Q: What is the target, and where does the binder sit on it?

A: It is a DUF5615 domain-containing protein from the Microgenomates group. The binder, a nanobody, is modelled against a site where helices, strands and loops present both charged and hydrophobic side chains. All structures and outcomes here are computed, not measured.

Q: Here is the target sequence: MSKNKSQQSKKEKFRLLLDSAFAKPEFFPKLRKKTNLAHMVHDYSMSPQAEDEEIYQKATKENRFVLTVNFKDFKKLVKKGRSGIIGIDSYLTNDQIDEFVSDFVSGKDSEDFIGKAIKI

And here is the starting nanobody: QVQLVESGGGLVQAGGSLRLSCAASGFTFFGRNAGWYRQAPGKQRELVAAIIFPDPPEYGDSVKGRFTISRGNAKNTVYLQMNSLSVEDTAVYYCARVLGYDVTGGGPLLFDYWGQGTQVTVSS

Predicted structure:
Amino acid sequence: MSKNKSQQSKKEKFRLLLDSAFAKPEFFPKLRKKTNLAHMVHDYSMSPQAEDEEIYQKATKENRFVLTVNFKDFKKLVKKGRSGIIGIDSYLTNDQIDEFVSDFVSGKDSEDFIGKAIKI
Amino acid sequence: QVQLVESGGGLVQAGGSLRLSCAASGFTFFGRNAGWYRQAPGKQRELVAAIIFPDPPEYGDSVKGRFTISRGNAKNTVYLQMNSLSVEDTAVYYCARVLGYDVTGGGPLLFDYWGQGTQVTVSS
């Protein structure tokens, strides 16, 4: 009866997958401290020309949210029970991305956002 | 450290206009989303206007065409211009920092900080 409460009080950190449009994870130091941050090319050796569906399927398999500047196309792929998608504006600098995404993930449980498309 | 301060509320006659301001400190509005909400006595808080940068602003159905949200990046301030006011616009108006929104869930705005609010009272 009481066994699950202590496990569920712990928030799950976001695990993020950067698509090929992004710089390497070391350019996002605040976000890297708050999340598990990986790059599709630099950490998974995926082709930079991989299609959006392939990227989404990889993110789902690796339990990662896709962080993307191509929100319009990725939101069409989102499915219940699979990876979530976080969209950001392509006009943002690396410092703004680092700050804004870090602000979003702070204090949140990533499990609440699985299968959702969030625009920041 | 993050702070939002609303100003510009007050008493105004029906048909009149009012401009609300929201000054931010501890962060910059440039490149960020922001919103105005209002709450009338006995009612739930409702969205009035939101800036979803760089997309066009969004407005609640009851204020479309009458209210305009804008920002003054040089002053780190977000504004709400309210025209053609009626008694139904009487409420406390709140500024909020908007982190984003959930497109899949019907689009509720996600926010983390609110101002204290400014009272707008429209007399007939």
């Amino acid at each position: 009866m009481s066994k699950n409460k202590s496990q569920q009080s712990k928030k799950e950190k976001f695990r993020l997958l950067l698509d090929s449009a992004f710089a390497k994870p070391e350019f996002f130091p605040k976000l890297r401290k708050k999340t598990n941050l990986a790059h599709m090319v630099h950490d998974y050796s995926m082709s930079p020309q991989a299609e959006d569906e392939e990227i989404y399927q990889k993110a789902t398999k690796e339990n990662r949210f896709v962080l993307t500047v191509n929100f319009k196309d990725f939101k069409k792929l989102v499915k219940k029970g699979r990876s979530g998608i976080i969209g950001i504006d392509s006009y943002l600098t690396n410092d703004q991305i680092d700050e804004f995404v870090s602000d979003f993930v702070s204090g949140k449980d990533s499990e609440d956002f699985i299968g959702k498309a969030i625009k920041i | 450290q993050v702070q939002l301060v609303e100003s510009g509320g007050g008493l105004v006659q029906a048909g009149g206009s009012l401009r609300l301001s929201c000054a931010a400190s501890g962060f910059t509005f440039f490149g960020r989303n922001a919103g105005w909400y209002r709450q009338a006595p006995g009612k739930q808080r409702e969205l009035v206007a939101a800036i979803i940068f760089p997309d066009p602003p969004e407005y609640g159905d009851s204020v479309k065409g009458r209210f305009t949200i804008s920002r003054g990046n040089a002053k780190n301030t977000v504004y709400l211009q309210m025209n053609s006011l009626s008694v139904e616009d009487t409420a406390v108006y709140y500024c909020a920092r908007v982190l984003g929104y959930d497109v899949t869930g019907g689009g509720p705005l996600l926010f983390d900080y609110w101002g204290q609010g400014t009272q707008v009272t429209v007399s007939s």

Numbering each chain sequentially, without an antibody scheme, how do they meet?

A: In CDR1, binder R32 forms salt bridges with target E99 and D103 and rests against target F100. In CDR3, binder R97 also pairs with target D103, and binder L99 lies against target D103 and F104. Binder residues 101 to 104 follow the target strand from K116 to K119, hydrogen bonding to its backbone.

Q: Is the Y101Q variant likely to gain or lose affinity?

A: It is predicted to gain, and becomes the working design. Glutamine at this CDR3 position keeps the backbone hydrogen bond to target K119 but gives up the tyrosine's packing against it. Binder D55 gains a salt bridge to that lysine, so removing the ring may let the charges pair.

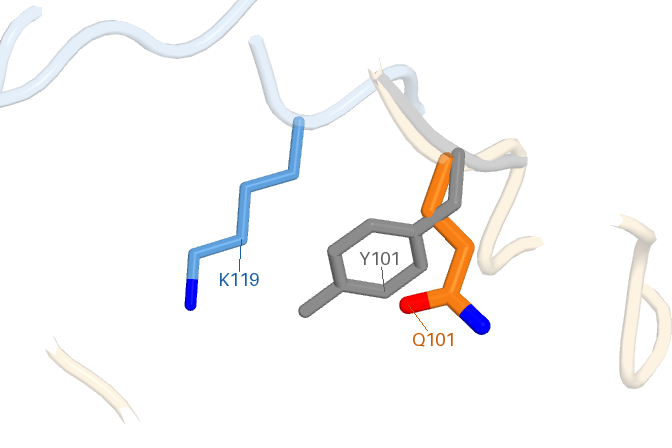
Y101Q beside target K119, with the old side chain gray, the new one orange and the target blue. These views use one predicted model apiece and draw its polar contacts as dashes; the description keeps to bonds found in a majority of the models.

Q: Next come P54G and L110I together. Would a colleague be justified in expecting poorer binding?

A: No, predicted binding is stronger, and both are kept. In CDR2, P54 grazes target K119, whereas glycine grazes target D89, and neighbouring binder F53 gains packing on D89. In CDR3, isoleucine keeps leucine's contact with target I118 and adds target F104. A more flexible loop or a better hydrophobic fit could be responsible.

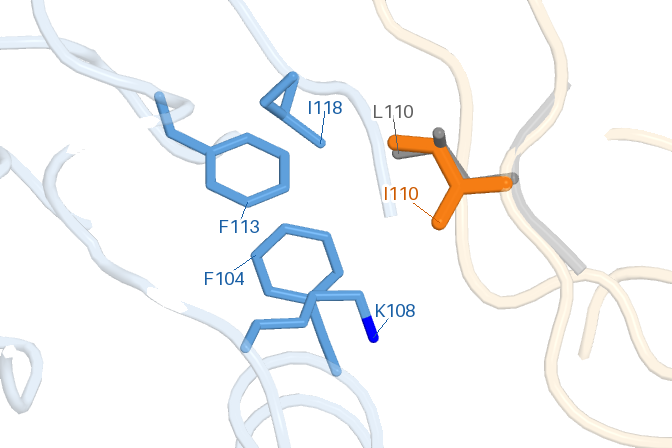
L110I with target F104, K108, F113 and I118.

Q: Is F53R harmful or helpful to the complex?

A: Helpful in the predictions, so it joins the working design. Phenylalanine lies against target D89 and Y91. Arginine forms a salt bridge with D89, packs against target Y91, L92 and F100, and hydrogen bonds to the backbone of target I120. Its long stem and charged tip appear to suit this mixed patch.

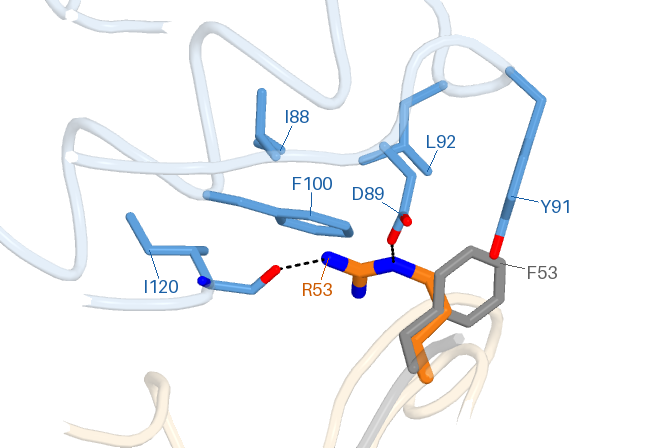
F53R with target I88, D89, Y91, L92, F100 and I120.

Q: Should affinity rise or fall with G100A?

A: Probably neither; predicted affinity holds, and glycine stays. This CDR3 glycine only brushes target K119 and I120, while alanine packs against target F104 and I120. Binder I110 loses contact with target I118, which may cancel the benefit.

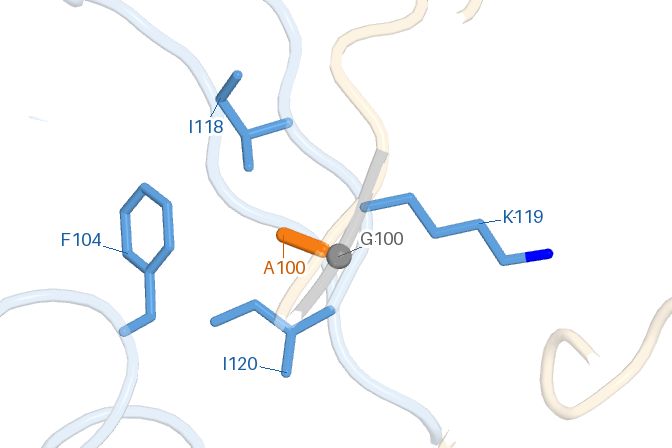
G100A with target F104, I118, K119 and I120.

Q: Does the N33S variant bind more poorly than the working design?

A: Yes, it is predicted to, so asparagine stays. N33 in CDR1 makes only glancing contact with target I120, and serine has no lasting target contact. So small a change does not readily explain the loss.

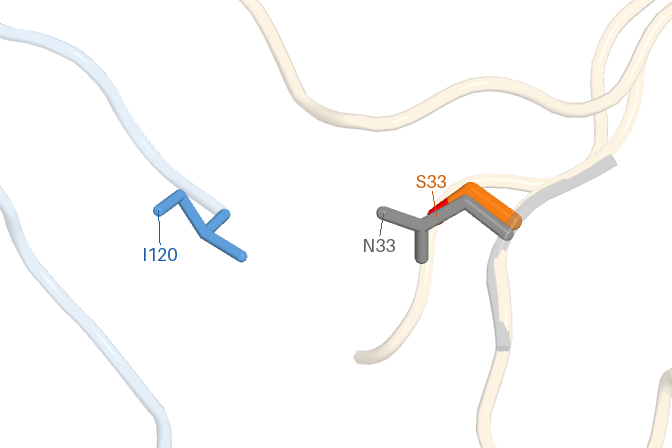
N33S beside target I120.

Q: Does D102N help or harm?

A: It is predicted to be roughly neutral, and is not adopted. The CDR3 aspartate pairs with target K116 and lies against target I118, while asparagine keeps only the packing. That suggests this salt bridge contributes little overall.

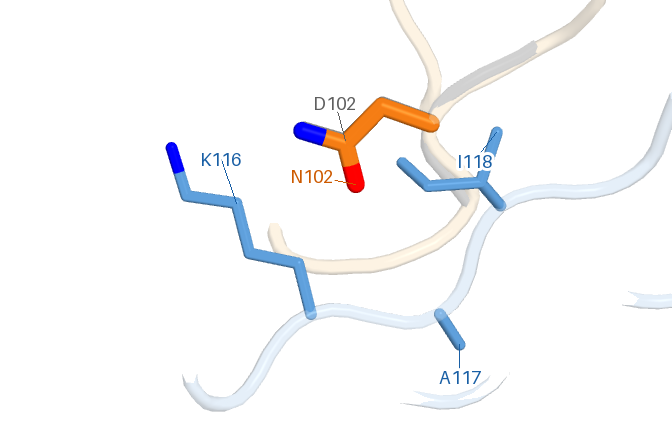
D102N with target K116, A117 and I118.

Q: Would G31L with Q101Y gain or lose affinity?

A: Affinity is expected to hold, leaving the working design unchanged. G31 in CDR1 skims target F100, while leucine finds no stable contact. The restored tyrosine keeps the backbone bond and packs against target K119 again, but binder D55 loses its bridge to K119 and binder V103 its packing on target A117.

Tyrosine again seems to compete with D55 for the lysine. Why the earlier gain is not reversed is unclear, since G31L and the intervening substitutions change the comparison.

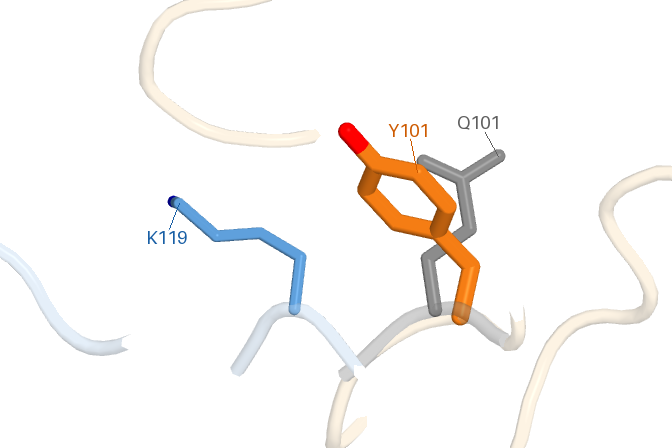
Q101Y beside target K119.

Q: Suppose a colleague expects I110M to weaken binding. Do the predictions agree?

A: No, computed binding is comparable, and isoleucine stays. Both side chains lie against target F104 and I118, and methionine also reaches target F113. Covering more of this hydrophobic patch brings no evident advantage.

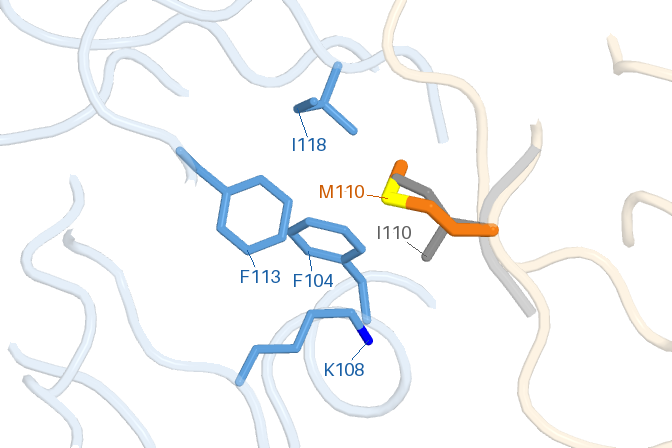
I110M with target F104, K108, F113 and I118.

Q: Is F30Y helpful or harmful?

A: Neither, as modelled, so it is not kept. Both rings at this CDR1 position only graze target Q96 and F100, and the added hydroxyl apparently finds no partner.

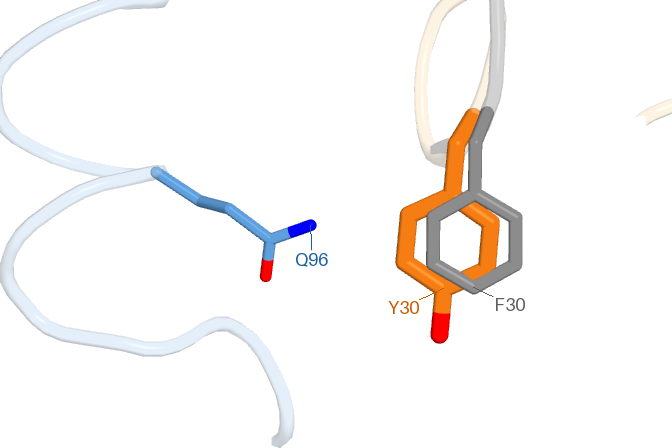
F30Y beside target Q96.

Q: Which way is affinity likely to move with L99D?

A: It is predicted to fall, so leucine stays. Leucine packs against target D103 and F104. Aspartate keeps the F104 contact and gains a salt bridge to target K108, but loses D103, while binder I110 comes away from F104. The new bridge probably cannot repay the cost of placing a negative charge near an aromatic ring and another acid.

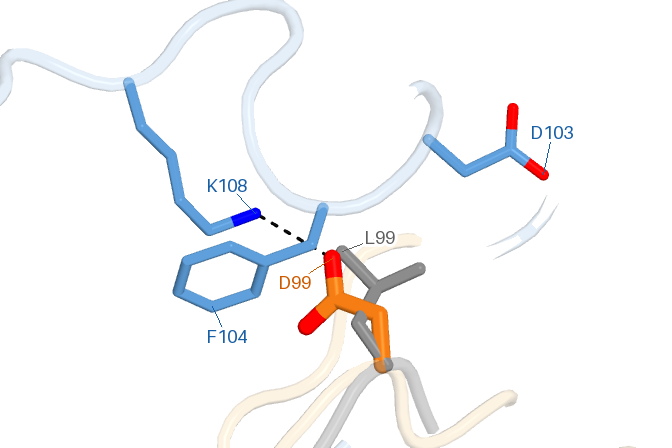
L99D with target D103, F104 and K108.

Q: Does R53N with L99M bind more poorly than the working design?

A: Yes, predicted binding is far weaker, and neither is kept. Asparagine makes a backbone hydrogen bond with target K119, but loses arginine's bridge to target D89, its packing on target Y91, L92 and F100, and its bond to target I120. Methionine retains leucine's contacts with target D103 and F104. The contacts point toward position 53, although this pair cannot isolate it.

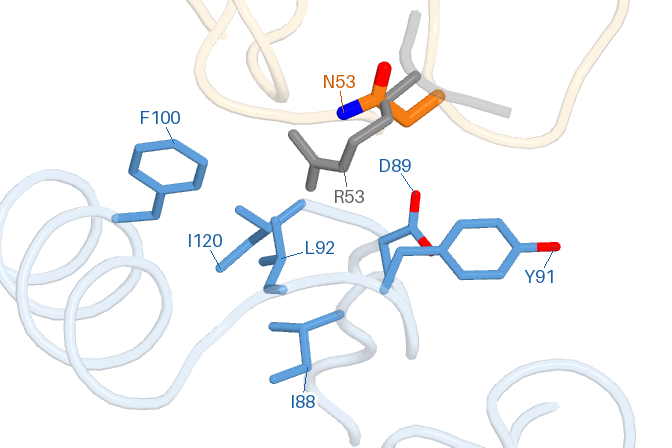
R53N with target I88, D89, Y91, L92, F100 and I120.

Q: Do R97D and I110E together harm or help?

A: They are predicted to do great harm, and both are dropped. Position 97 loses its bridge to target D103, position 110 loses its packing on target F104 and I118, and neither acid holds any target contact. Binder R32 also loses its bridges to target E99 and D103, and binder R53 leaves target Y91.

New contacts from binder T28, F29 and N33 suggest a shifted pose. Repulsion from D103 and a charge facing a hydrophobic patch are both plausible causes.

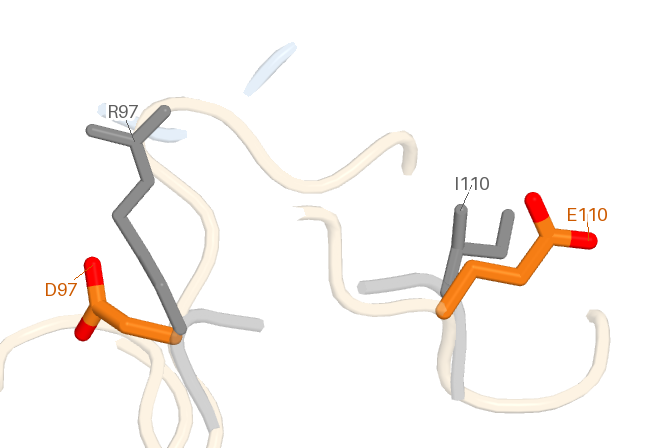
R97D and I110E, with the old binder laid onto the new pose and no target residue close enough to draw.

Q: Is a variant with G100Y and D102Y likely to gain or lose affinity?

A: It is predicted to lose, so the working design stands. Y100 packs against target F104, F113, I118 and I120, where glycine hardly made contact. Y102 lies against target F113, K116 and I118 without aspartate's salt bridge.

Meanwhile, binder R53 loses target F100, binder I110 loses target F104, and binder T104 loses its hydrogen bond to the backbone of target A117. The two rings may crowd out existing interactions.

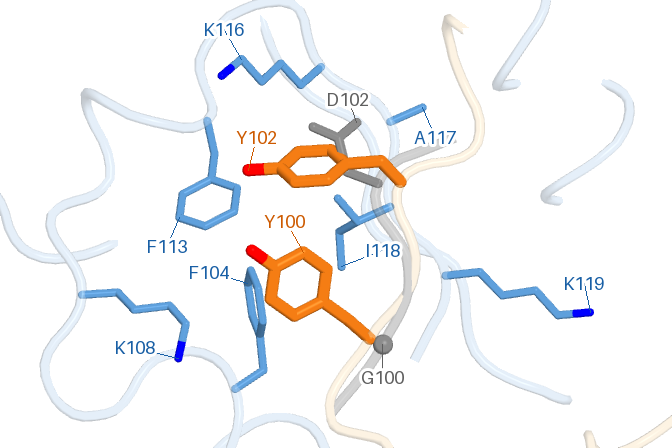
G100Y and D102Y with target F104, K108, F113, K116, A117, I118 and K119.

Q: Would it be fair to expect poorer binding from R97Y?

A: Yes, modelled binding is weaker, and arginine stays. Tyrosine hydrogen bonds to target D103 and packs against it, but cannot form arginine's salt bridge. This single substitution suggests that the positive charge matters here.

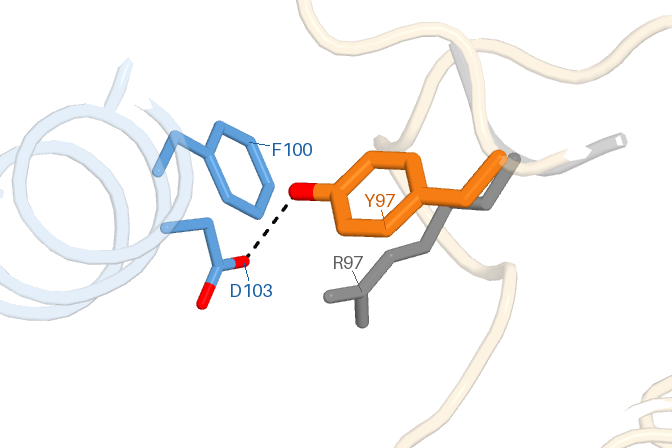
R97Y with target F100 and D103.

Q: Is R53N with I110Y helpful or harmful?

A: Harmful by prediction, so neither is adopted. Asparagine again trades arginine's network for a backbone hydrogen bond with target K119. Tyrosine keeps isoleucine's contact with target F104 and exchanges target I118 for K108 and F113. Binder D102 and V103 gain packing on target K116 and K75, respectively. Both variants carrying R53N lose ground, which supports arginine, though each has a second substitution.

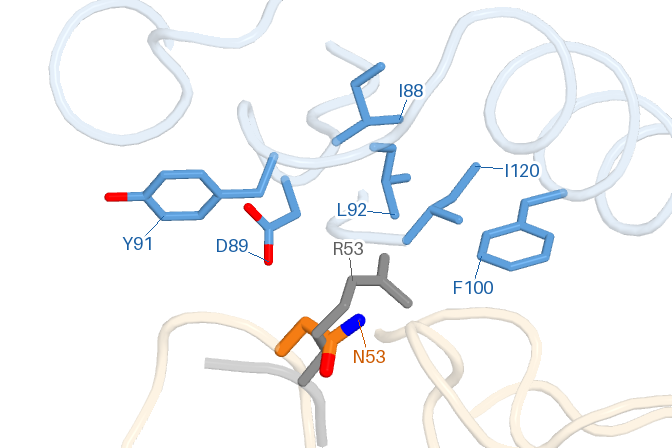
R53N among target I88, D89, Y91, L92, F100 and I120.

Q: Should F30S with A34M raise or lower affinity?

A: The pair is predicted to raise it, and both enter the working design. Where F30 only skims target Q96 and F100, S30 makes a backbone hydrogen bond with Q96. Binder T28 gains hydrogen bonds to target E99 and packing on F100, while binder R53 loses its F100 contact.

Position 34 has no lasting target contact as either alanine or methionine. CDR1 seems to settle differently against the helix, and either substitution could contribute.

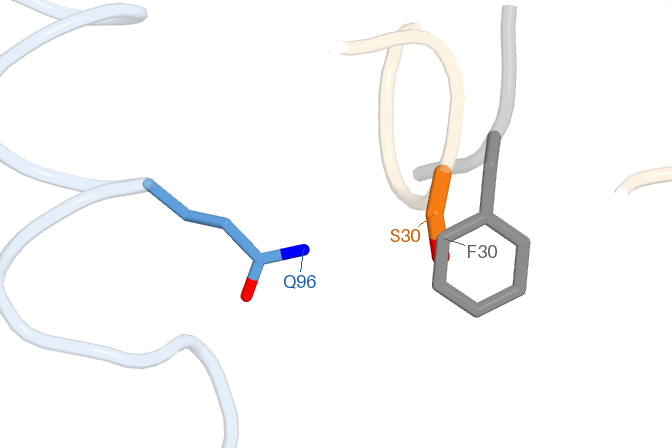
F30S beside target Q96.

Q: Which design comes out best overall?

A: The one carrying F30S, A34M, F53R, P54G, Y101Q and L110I. It is predicted to bind far better than the start, with a confidently modelled interface.

Its sequence is: QVQLVESGGGLVQAGGSLRLSCAASGFTFSGRNMGWYRQAPGKQRELVAAIIRGDPPEYGDSVKGRFTISRGNAKNTVYLQMNSLSVEDTAVYYCARVLGQDVTGGGPLIFDYWGQGTQVTVSS

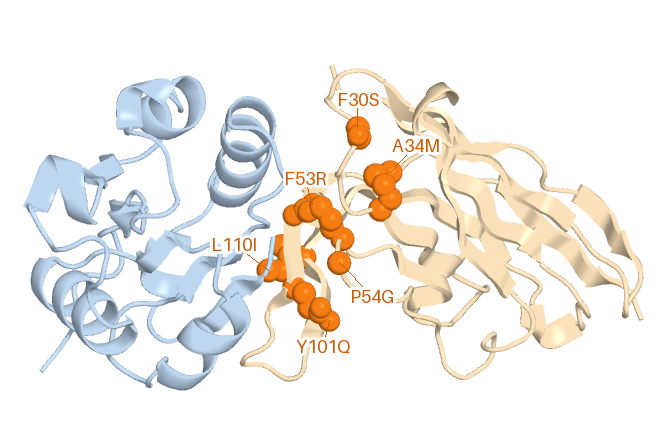
The whole final complex, with the target pale blue, the binder pale orange and side chains that differ from the start as orange spheres.

Q: What does this target want from a binder?

A: The predictions favor positive charges facing its acids: binder R32 against target E99 and D103, binder R97 against D103, and binder R53 against target D89. They favor moderately sized hydrophobic side chains at binder positions 99 and 110, near target F104 and I118.

Along the target strand, the favored design makes backbone hydrogen bonds from binder Q101 and V103 to target K119 and A117, with binder D55 pairing with the lysine. In CDR1, the predictions favor keeping N33 and combining S30 with M34, an arrangement in which binder T28 reaches target E99.

They disfavor an acid at binder position 99, acids at 97 and 110 together, paired tyrosines at 100 and 102, and variants that give up R53 or R97. Extra contacts alone are no assurance of better predicted binding, especially when they displace existing ones.